Side-chain replacements in a minibinder against integrase

A tryptophan, the only one in this integrase sequence, sits in the binding site on a helix it shares with a tyrosine and several arginines and lysines. Facing it is a 79-residue minibinder of three helices. All structures and binding outcomes here are predicted, not measured.

Target sequence: MGDVGDDYRMWREELKRRKEERHSINREKLKQIDIPYSIDNNGTVHFNTPKGKVLFYPSVNKYQHKKIVKLGSLESAINFAKSLGAK

Starting binder: SSEKEKFAIIFGLIMRLIERYKADLREAENNNGNADEFNAIDAKYAAQLKAIFAKFGLKPDEEAELVMEEVLAQVAAEQ

In silico complex, binder last:
Amino acid sequence: MGDVGDDYRMWREELKRRKEERHSINREKLKQIDIPYSIDNNGTVHFNTPKGKVLFYPSVNKYQHKKIVKLGSLESAINFAKSLGAK
Amino acid sequence: SSEKEKFAIIFGLIMRLIERYKADLREAENNNGNADEFNAIDAKYAAQLKAIFAKFGLKPDEEAELVMEEVLAQVAAEQ
């Protein structure tokens, strides 16, 4: 039967672990970025391009350009920024 | 015990909300949704998650944020 309350707590702890892992993966990949970027006080990564900024939100693997939002990895955000002319 | 029953109810409610949240996110992604659409989806599920956590005496902002971040990350990994 397992204790469903214990299952919820274990699931919640797994979510915390996955969040920490997600941040760690993104932090390591930031060291390897081959285009200019900045990180603001909220941890959002900014890529400047001739066609506007690309914002990457590392806590949730989301990026945005103007009004368009995409769900995806830091690599996807970098590739998108490059396609807009980031160098 | 009463605590066990509380968490079983919470878990069932949250899992159902997660599936609806994922479905709305996938639809918005497939339709090249704009930031306003994603913000509306996030606000909708943040309110519902917070209401559940508050009703059961948990910290609504902290608990909802953890769940929503996981859902967003799972949908992102599907892309």

At the start, the binder's first helix lays hydrophobic side chains against target V4, Y8 and W11. Its third helix offers glutamates to target R12, R18, K19 and R22. The region around the binder's first loop meets a target loop and strand running from K67 to L71.

The first mutant carries I10M and Q in place of E29 (E29Q). Of the two, the starting design and this mutant, the better predicted binder is the mutant. Binder position 10 still rests against target Y8, and Q29 keeps the glutamate's hydrogen bond to the backbone of target L71, a job that needs no charge. Target Y8 loses binder F7 but gains F53 and a hydrogen bond from E63. Neither replacement can be credited alone, and both are carried forward.

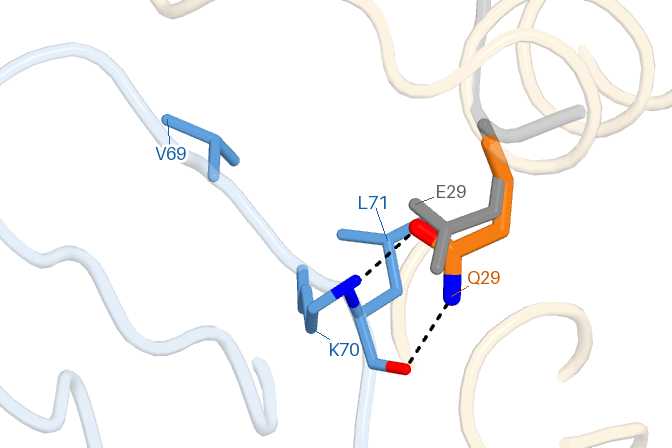
E29Q beside target V69, K70 and L71, with the old side chain gray, the new one orange and target residues blue. Each close-up shows one of several predicted models, with close polar atoms joined by dashes; the text follows the consensus of the predictions, so the two can differ.

As for L66R with A73R, the binder is predicted to end up binding worse than the best design so far. In the third helix, L66 lies against target L15 and K16, and A73 against target R22. The new arginines sit near target R12 and K16 and near R18 and R22, respectively, so repulsion is the likely cause. Both are dropped.

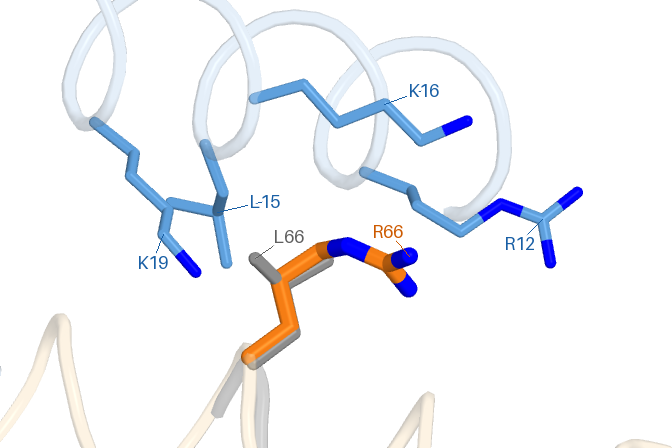
L66R among target R12, L15, K16 and K19.

E69D on the binder puts predicted binding up against the best design so far. Both acids form a salt bridge from the third helix to target K19 and touch target V60, and binder E65 now pairs with that lysine too. The shorter side chain may simply hold its charge at a more suitable distance. D69 is kept.

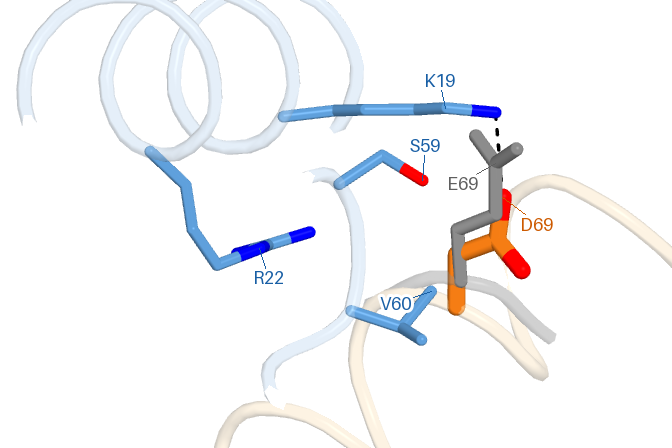
E69D with target K19, R22, S59 and V60.

If M15Y, A35I, L72F and A76M are applied, binding is expected to go down sharply. Binder Y15 loses the methionine's contact with target W11, whereas I35 adds target Q64 and V69, F72 adds target K62, and M76 keeps the alanine's partners. Binder L25 leaves target L71, and the hydrogen bonds from Q29 and N32 to the target strand disappear. The added bulk may pry this region away, though no single culprit is isolated. None is kept.

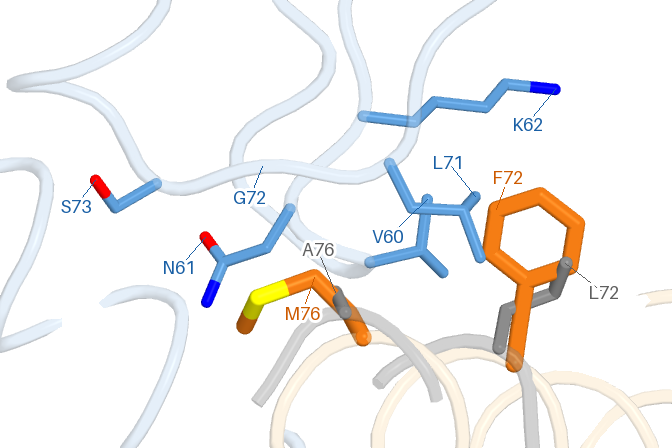
A76M and L72F near target V60, N61, K62, L71 and G72.

Q79M renders the binder less potent in the prediction. This last residue of the chain only grazes target L71 as either glutamine or methionine. The hydrogen bond from binder N32 to target K70 is lost, but the contacts do not clearly explain the decline. Q79 stays.

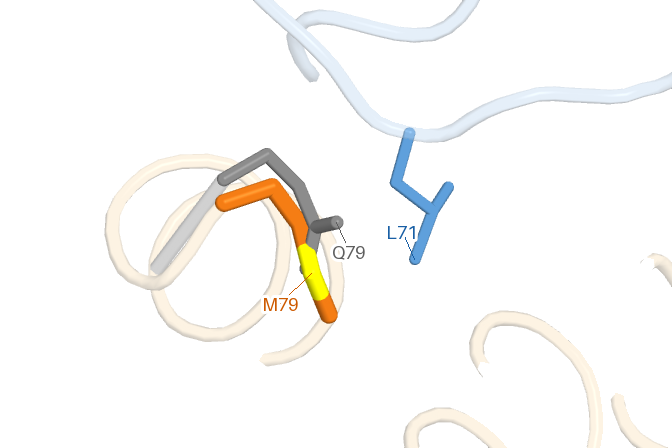
Q79M next to target L71.

Between the best design so far and the mutant with A35V and F38Y, neither is the better predicted binder. In the second helix, V35 preserves the backbone hydrogen bond with target K67 and also reaches target V69, while Y38 covers target V69 and L71 as the phenylalanine does. These modest enlargements seem to fit without adding anything, and they are not adopted.

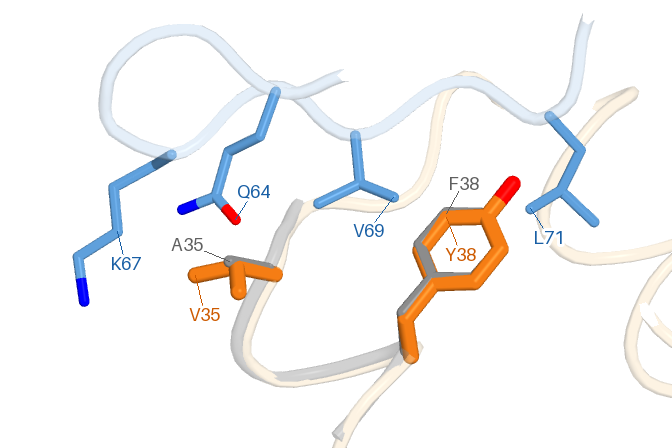
A35V and F38Y facing target Q64, K67, V69 and L71.

With A8Q, F11I, L72F and A73V, the modelled binder ends up binding far worse. Binder Q8 still meets target V4, but I11 holds only target Y8 and lets go of W11. In the third helix, F72 adds target K62 and V73 adds target V60, while binder L25 again loses its contact with the target strand, and Q29 and N32 their hydrogen bonds to it. L72F is common to both large declines, which makes it a suspect without proving it responsible. The set is discarded.

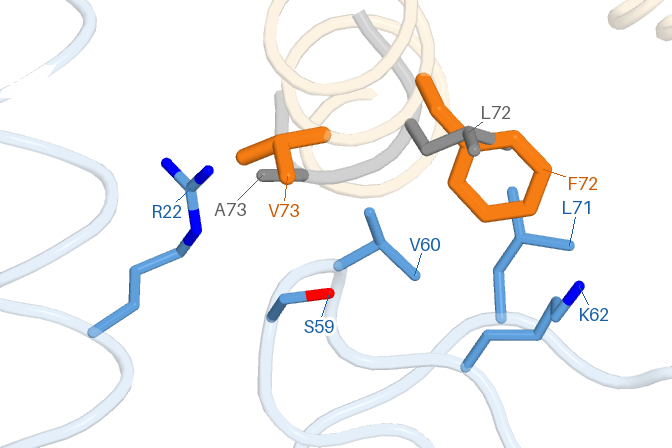
L72F and A73V with target R22, V60, K62 and L71.

F7G and F11M on the binder leave computed binding flat. In the first helix, the F7 ring lies on target V4 and G5, whereas glycine hardly reaches V4, which binder M10 now contacts. M11 spans target Y8 and W11 just as the phenylalanine does. Neither binder ring appears essential, and the best design so far is unchanged.

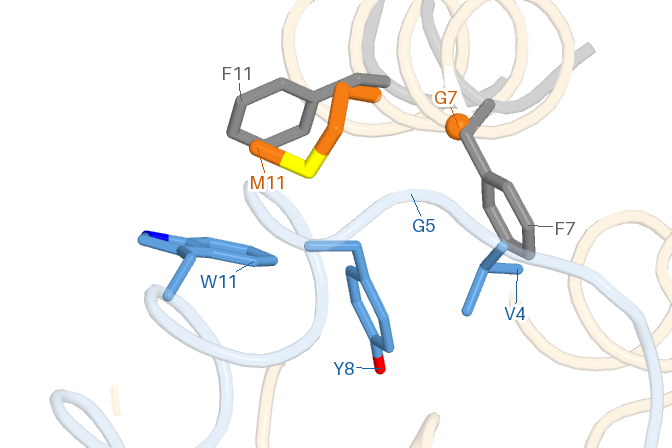
F11M and F7G beside target V4, G5, Y8 and W11.

If the binder takes K4E, A8I, D69E and L72K, predicted binding goes down. Binder E4 picks up target M1, I8 stays on target V4, and K72 keeps target V60 but loses L71. E69 still pairs with target K19, though binder E65 no longer does. Undoing the favorable aspartate plausibly contributes, as may the loss of leucine from a hydrophobic patch. None is carried forward.

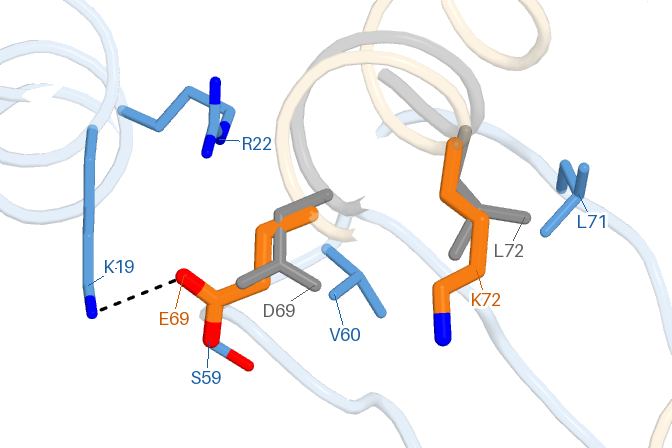
D69E and L72K near target K19, R22, V60 and L71.

N32D renders the binder neither more nor less potent, as modelled. The loop asparagine forms a hydrogen bond to target K70, while the aspartate finds no lasting partner despite its complementary charge. That bond therefore seems to be worth little by itself. N32 is retained.

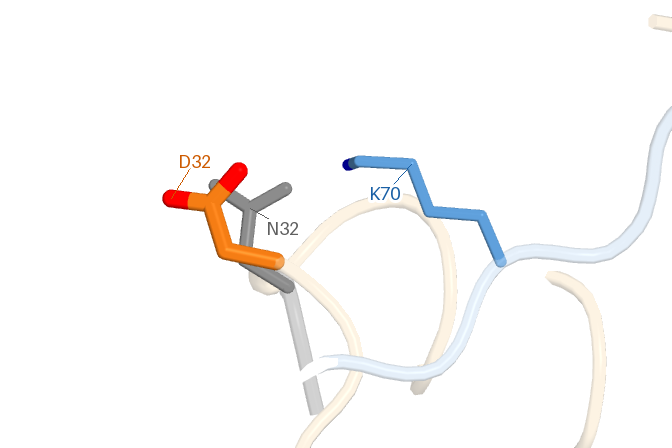
N32D alongside target K70.

Of the best design so far and the mutant with M15V, Q29M, D69Q and Q74E, the former is the better predicted binder and stays in place. Binder V15 falls short of target W11, and the M29 side chain cannot donate a hydrogen bond to the backbone of target L71. Q69 trades the salt bridge with target K19 for a hydrogen bond. E74 gains a salt bridge to target R18, apparently too little to offset the combined losses.

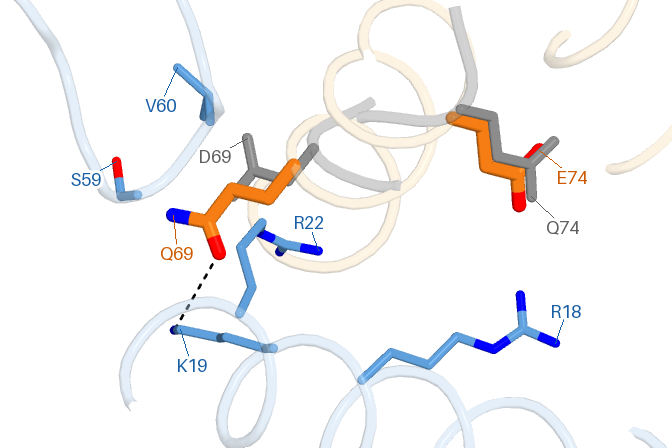
D69Q and Q74E with target R18, K19, R22 and V60.

As for F7E, A35V, F38Y and F53H, the binder is expected to bind about as well as before. Binder E7 forms hydrogen bonds to the backbone of target D7 and Y8, while V35 and Y38 repeat their earlier contacts. H53, in the second helix, adds a hydrogen bond to target Y8 as binder E63 loses its own. The new polar contacts may only repay the cost of shedding water, and the set is not kept.

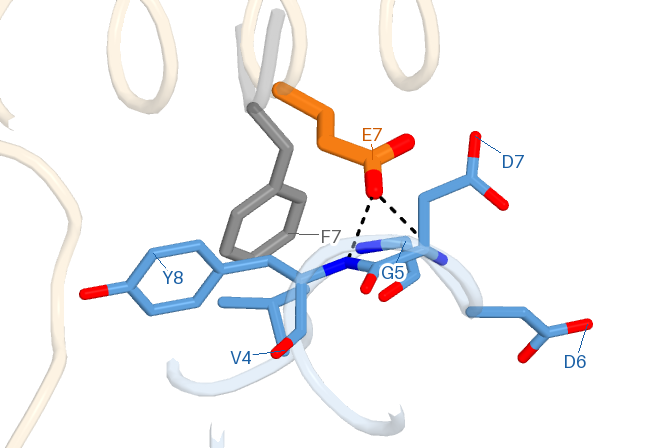
F7E against target V4, G5, D6, D7 and Y8.

K4E, A35V, F53L and V67I on the binder hold predicted binding level with the best design so far. Binder position 4 remains at the fringe, and V35 again reaches target V69. L53 largely gives up the phenylalanine's contact with target Y8, while I67 sits against target W11 like the valine. These positions appear to allow some latitude, but nothing is carried forward.

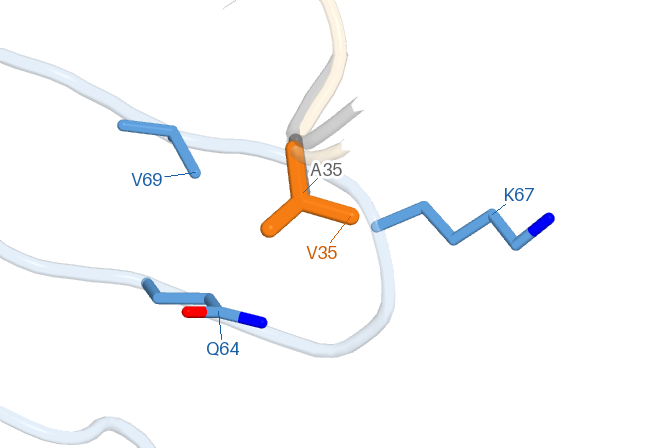
A35V near target Q64, K67 and V69.

If F7E and F11M are applied together, binding is predicted to stay flat. Binder E7 forms hydrogen bonds to the backbone of target G5, D7 and Y8, but it also approaches the negative charge of D7, which may cancel the benefit. M11 once more touches both target Y8 and W11. The best design so far stands.

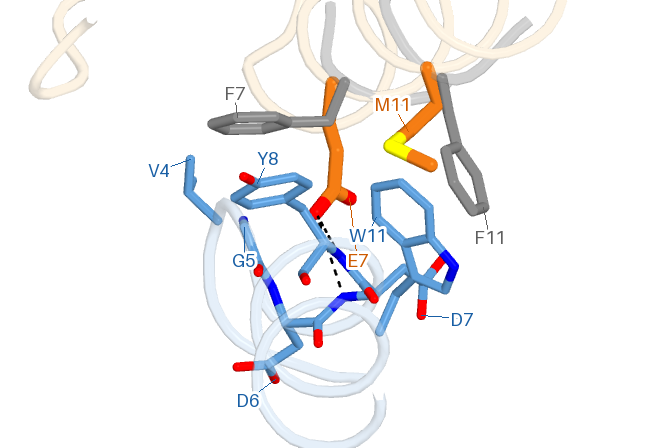
F7E and F11M with target G5, D7, Y8 and W11.

F7D with L66E makes the modelled binder no more and no less potent. Binder D7 keeps target G5, loses V4 and lies near the like-charged target D7. E66 gives up the leucine's contacts with target L15 and K16 but forms a salt bridge to K19. Compared with the earlier arginine, an acid seems better suited to this basic helix, although each came with another replacement. The pair is not kept.

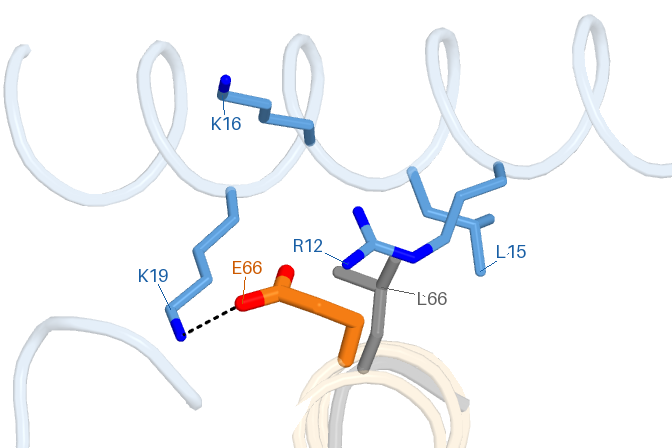
L66E among target R12, L15, K16 and K19.

Between the best design so far and the mutant with F7T, F11M, N34D and E65K, the better predicted binder is the mutant. Binder T7 exchanges the ring's nonpolar contacts for a hydrogen bond to the backbone of target G5. M11 keeps target Y8 and W11, D34 stays against target K67, and binder E63 settles against target Y8. K65 replaces a salt bridge to target K19 with a like charge, so that bridge looks dispensable. The contacts do not single out a source of the gain, and all four are carried forward.

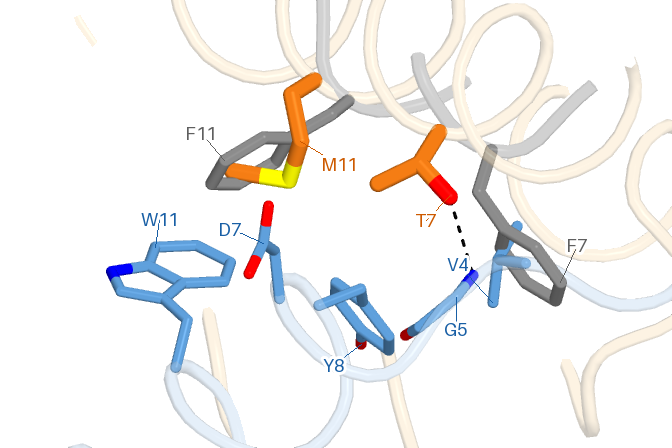
F7T and F11M beside target V4, G5, D7, Y8 and W11.

With I14M, the binder ends up with about the same predicted binding. The isoleucine, in the first helix, touches target W11, and the longer, flexible methionine reaches Y8 as well. The extra contact brings no evident benefit, so I14 stays.

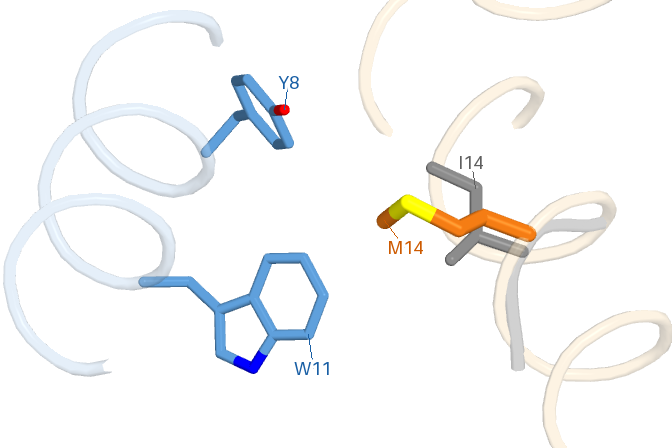
I14M facing target Y8 and W11.

I14W and F56Y on the binder send computed binding down from the best design so far. W14 touches target Y8 and W11, but binder M11 loses its hold on W11. Binder position 56 goes from brushing target V4 to having no stable contact. Since methionine is tolerated at 14, the large, rigid indole may be crowding out M11, although F56Y could share the blame. Both are dropped.

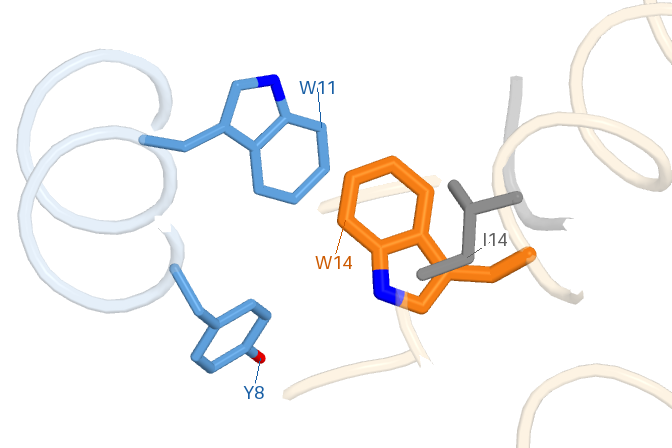
I14W facing target Y8 and W11.

The best design overall carries F7T, I10M, F11M, E29Q, N34D, E65K and E69D. It is predicted to bind far better than the start, and its interface is modelled with confidence.

Final binder: SSEKEKTAIMMGLIMRLIERYKADLREAQNNNGDADEFNAIDAKYAAQLKAIFAKFGLKPDEEAKLVMDEVLAQVAAEQ

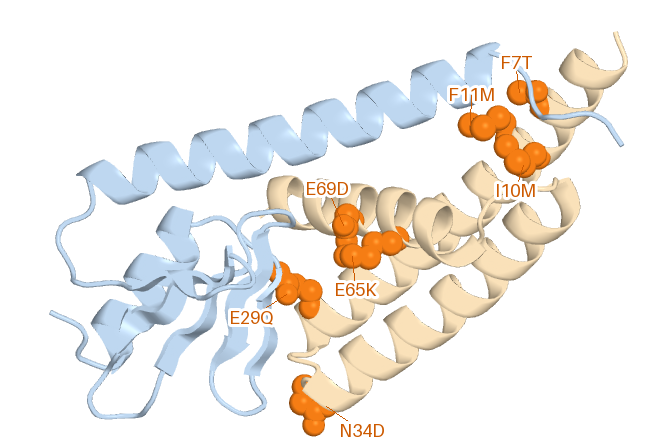
The final complex, with the target pale blue, the binder pale orange and side chains that differ from the start as orange spheres.

Around target Y8 and W11, the predictions favor a hydrophobic surface built from binder M10, M11, I14, I18, F53 and V67. Position 11 takes methionine or phenylalanine, both of which reach the tryptophan, and position 14 takes isoleucine or methionine. Every mutant whose replacements strip a W11 contact from position 11 or 15 fares worse, though each carries several changes. Position 7 is permissive and can be small or polar.

Along the target's basic helix, the predictions favor acids at binder positions 63, 69 and 70, paired with target R12, K19, and R18 and R22, respectively. Aspartate at 69 is the one gain traced to a single replacement. Arginines at 66 and 73 together are best avoided, although the final design accommodates lysine at 65.

At the target segment from K67 to L71, the favored arrangement has binder Q29 and A35 hydrogen-bonded to the target backbone, D36 paired with target K67, and an aromatic ring at 38. Binder L25, L72, V75 and A76 surround target L71 with aliphatic side chains of modest size. Extra bulk here calls for the most caution, since both of the largest predicted losses include phenylalanine at 72 and an enlarged neighbor at 73 or 76.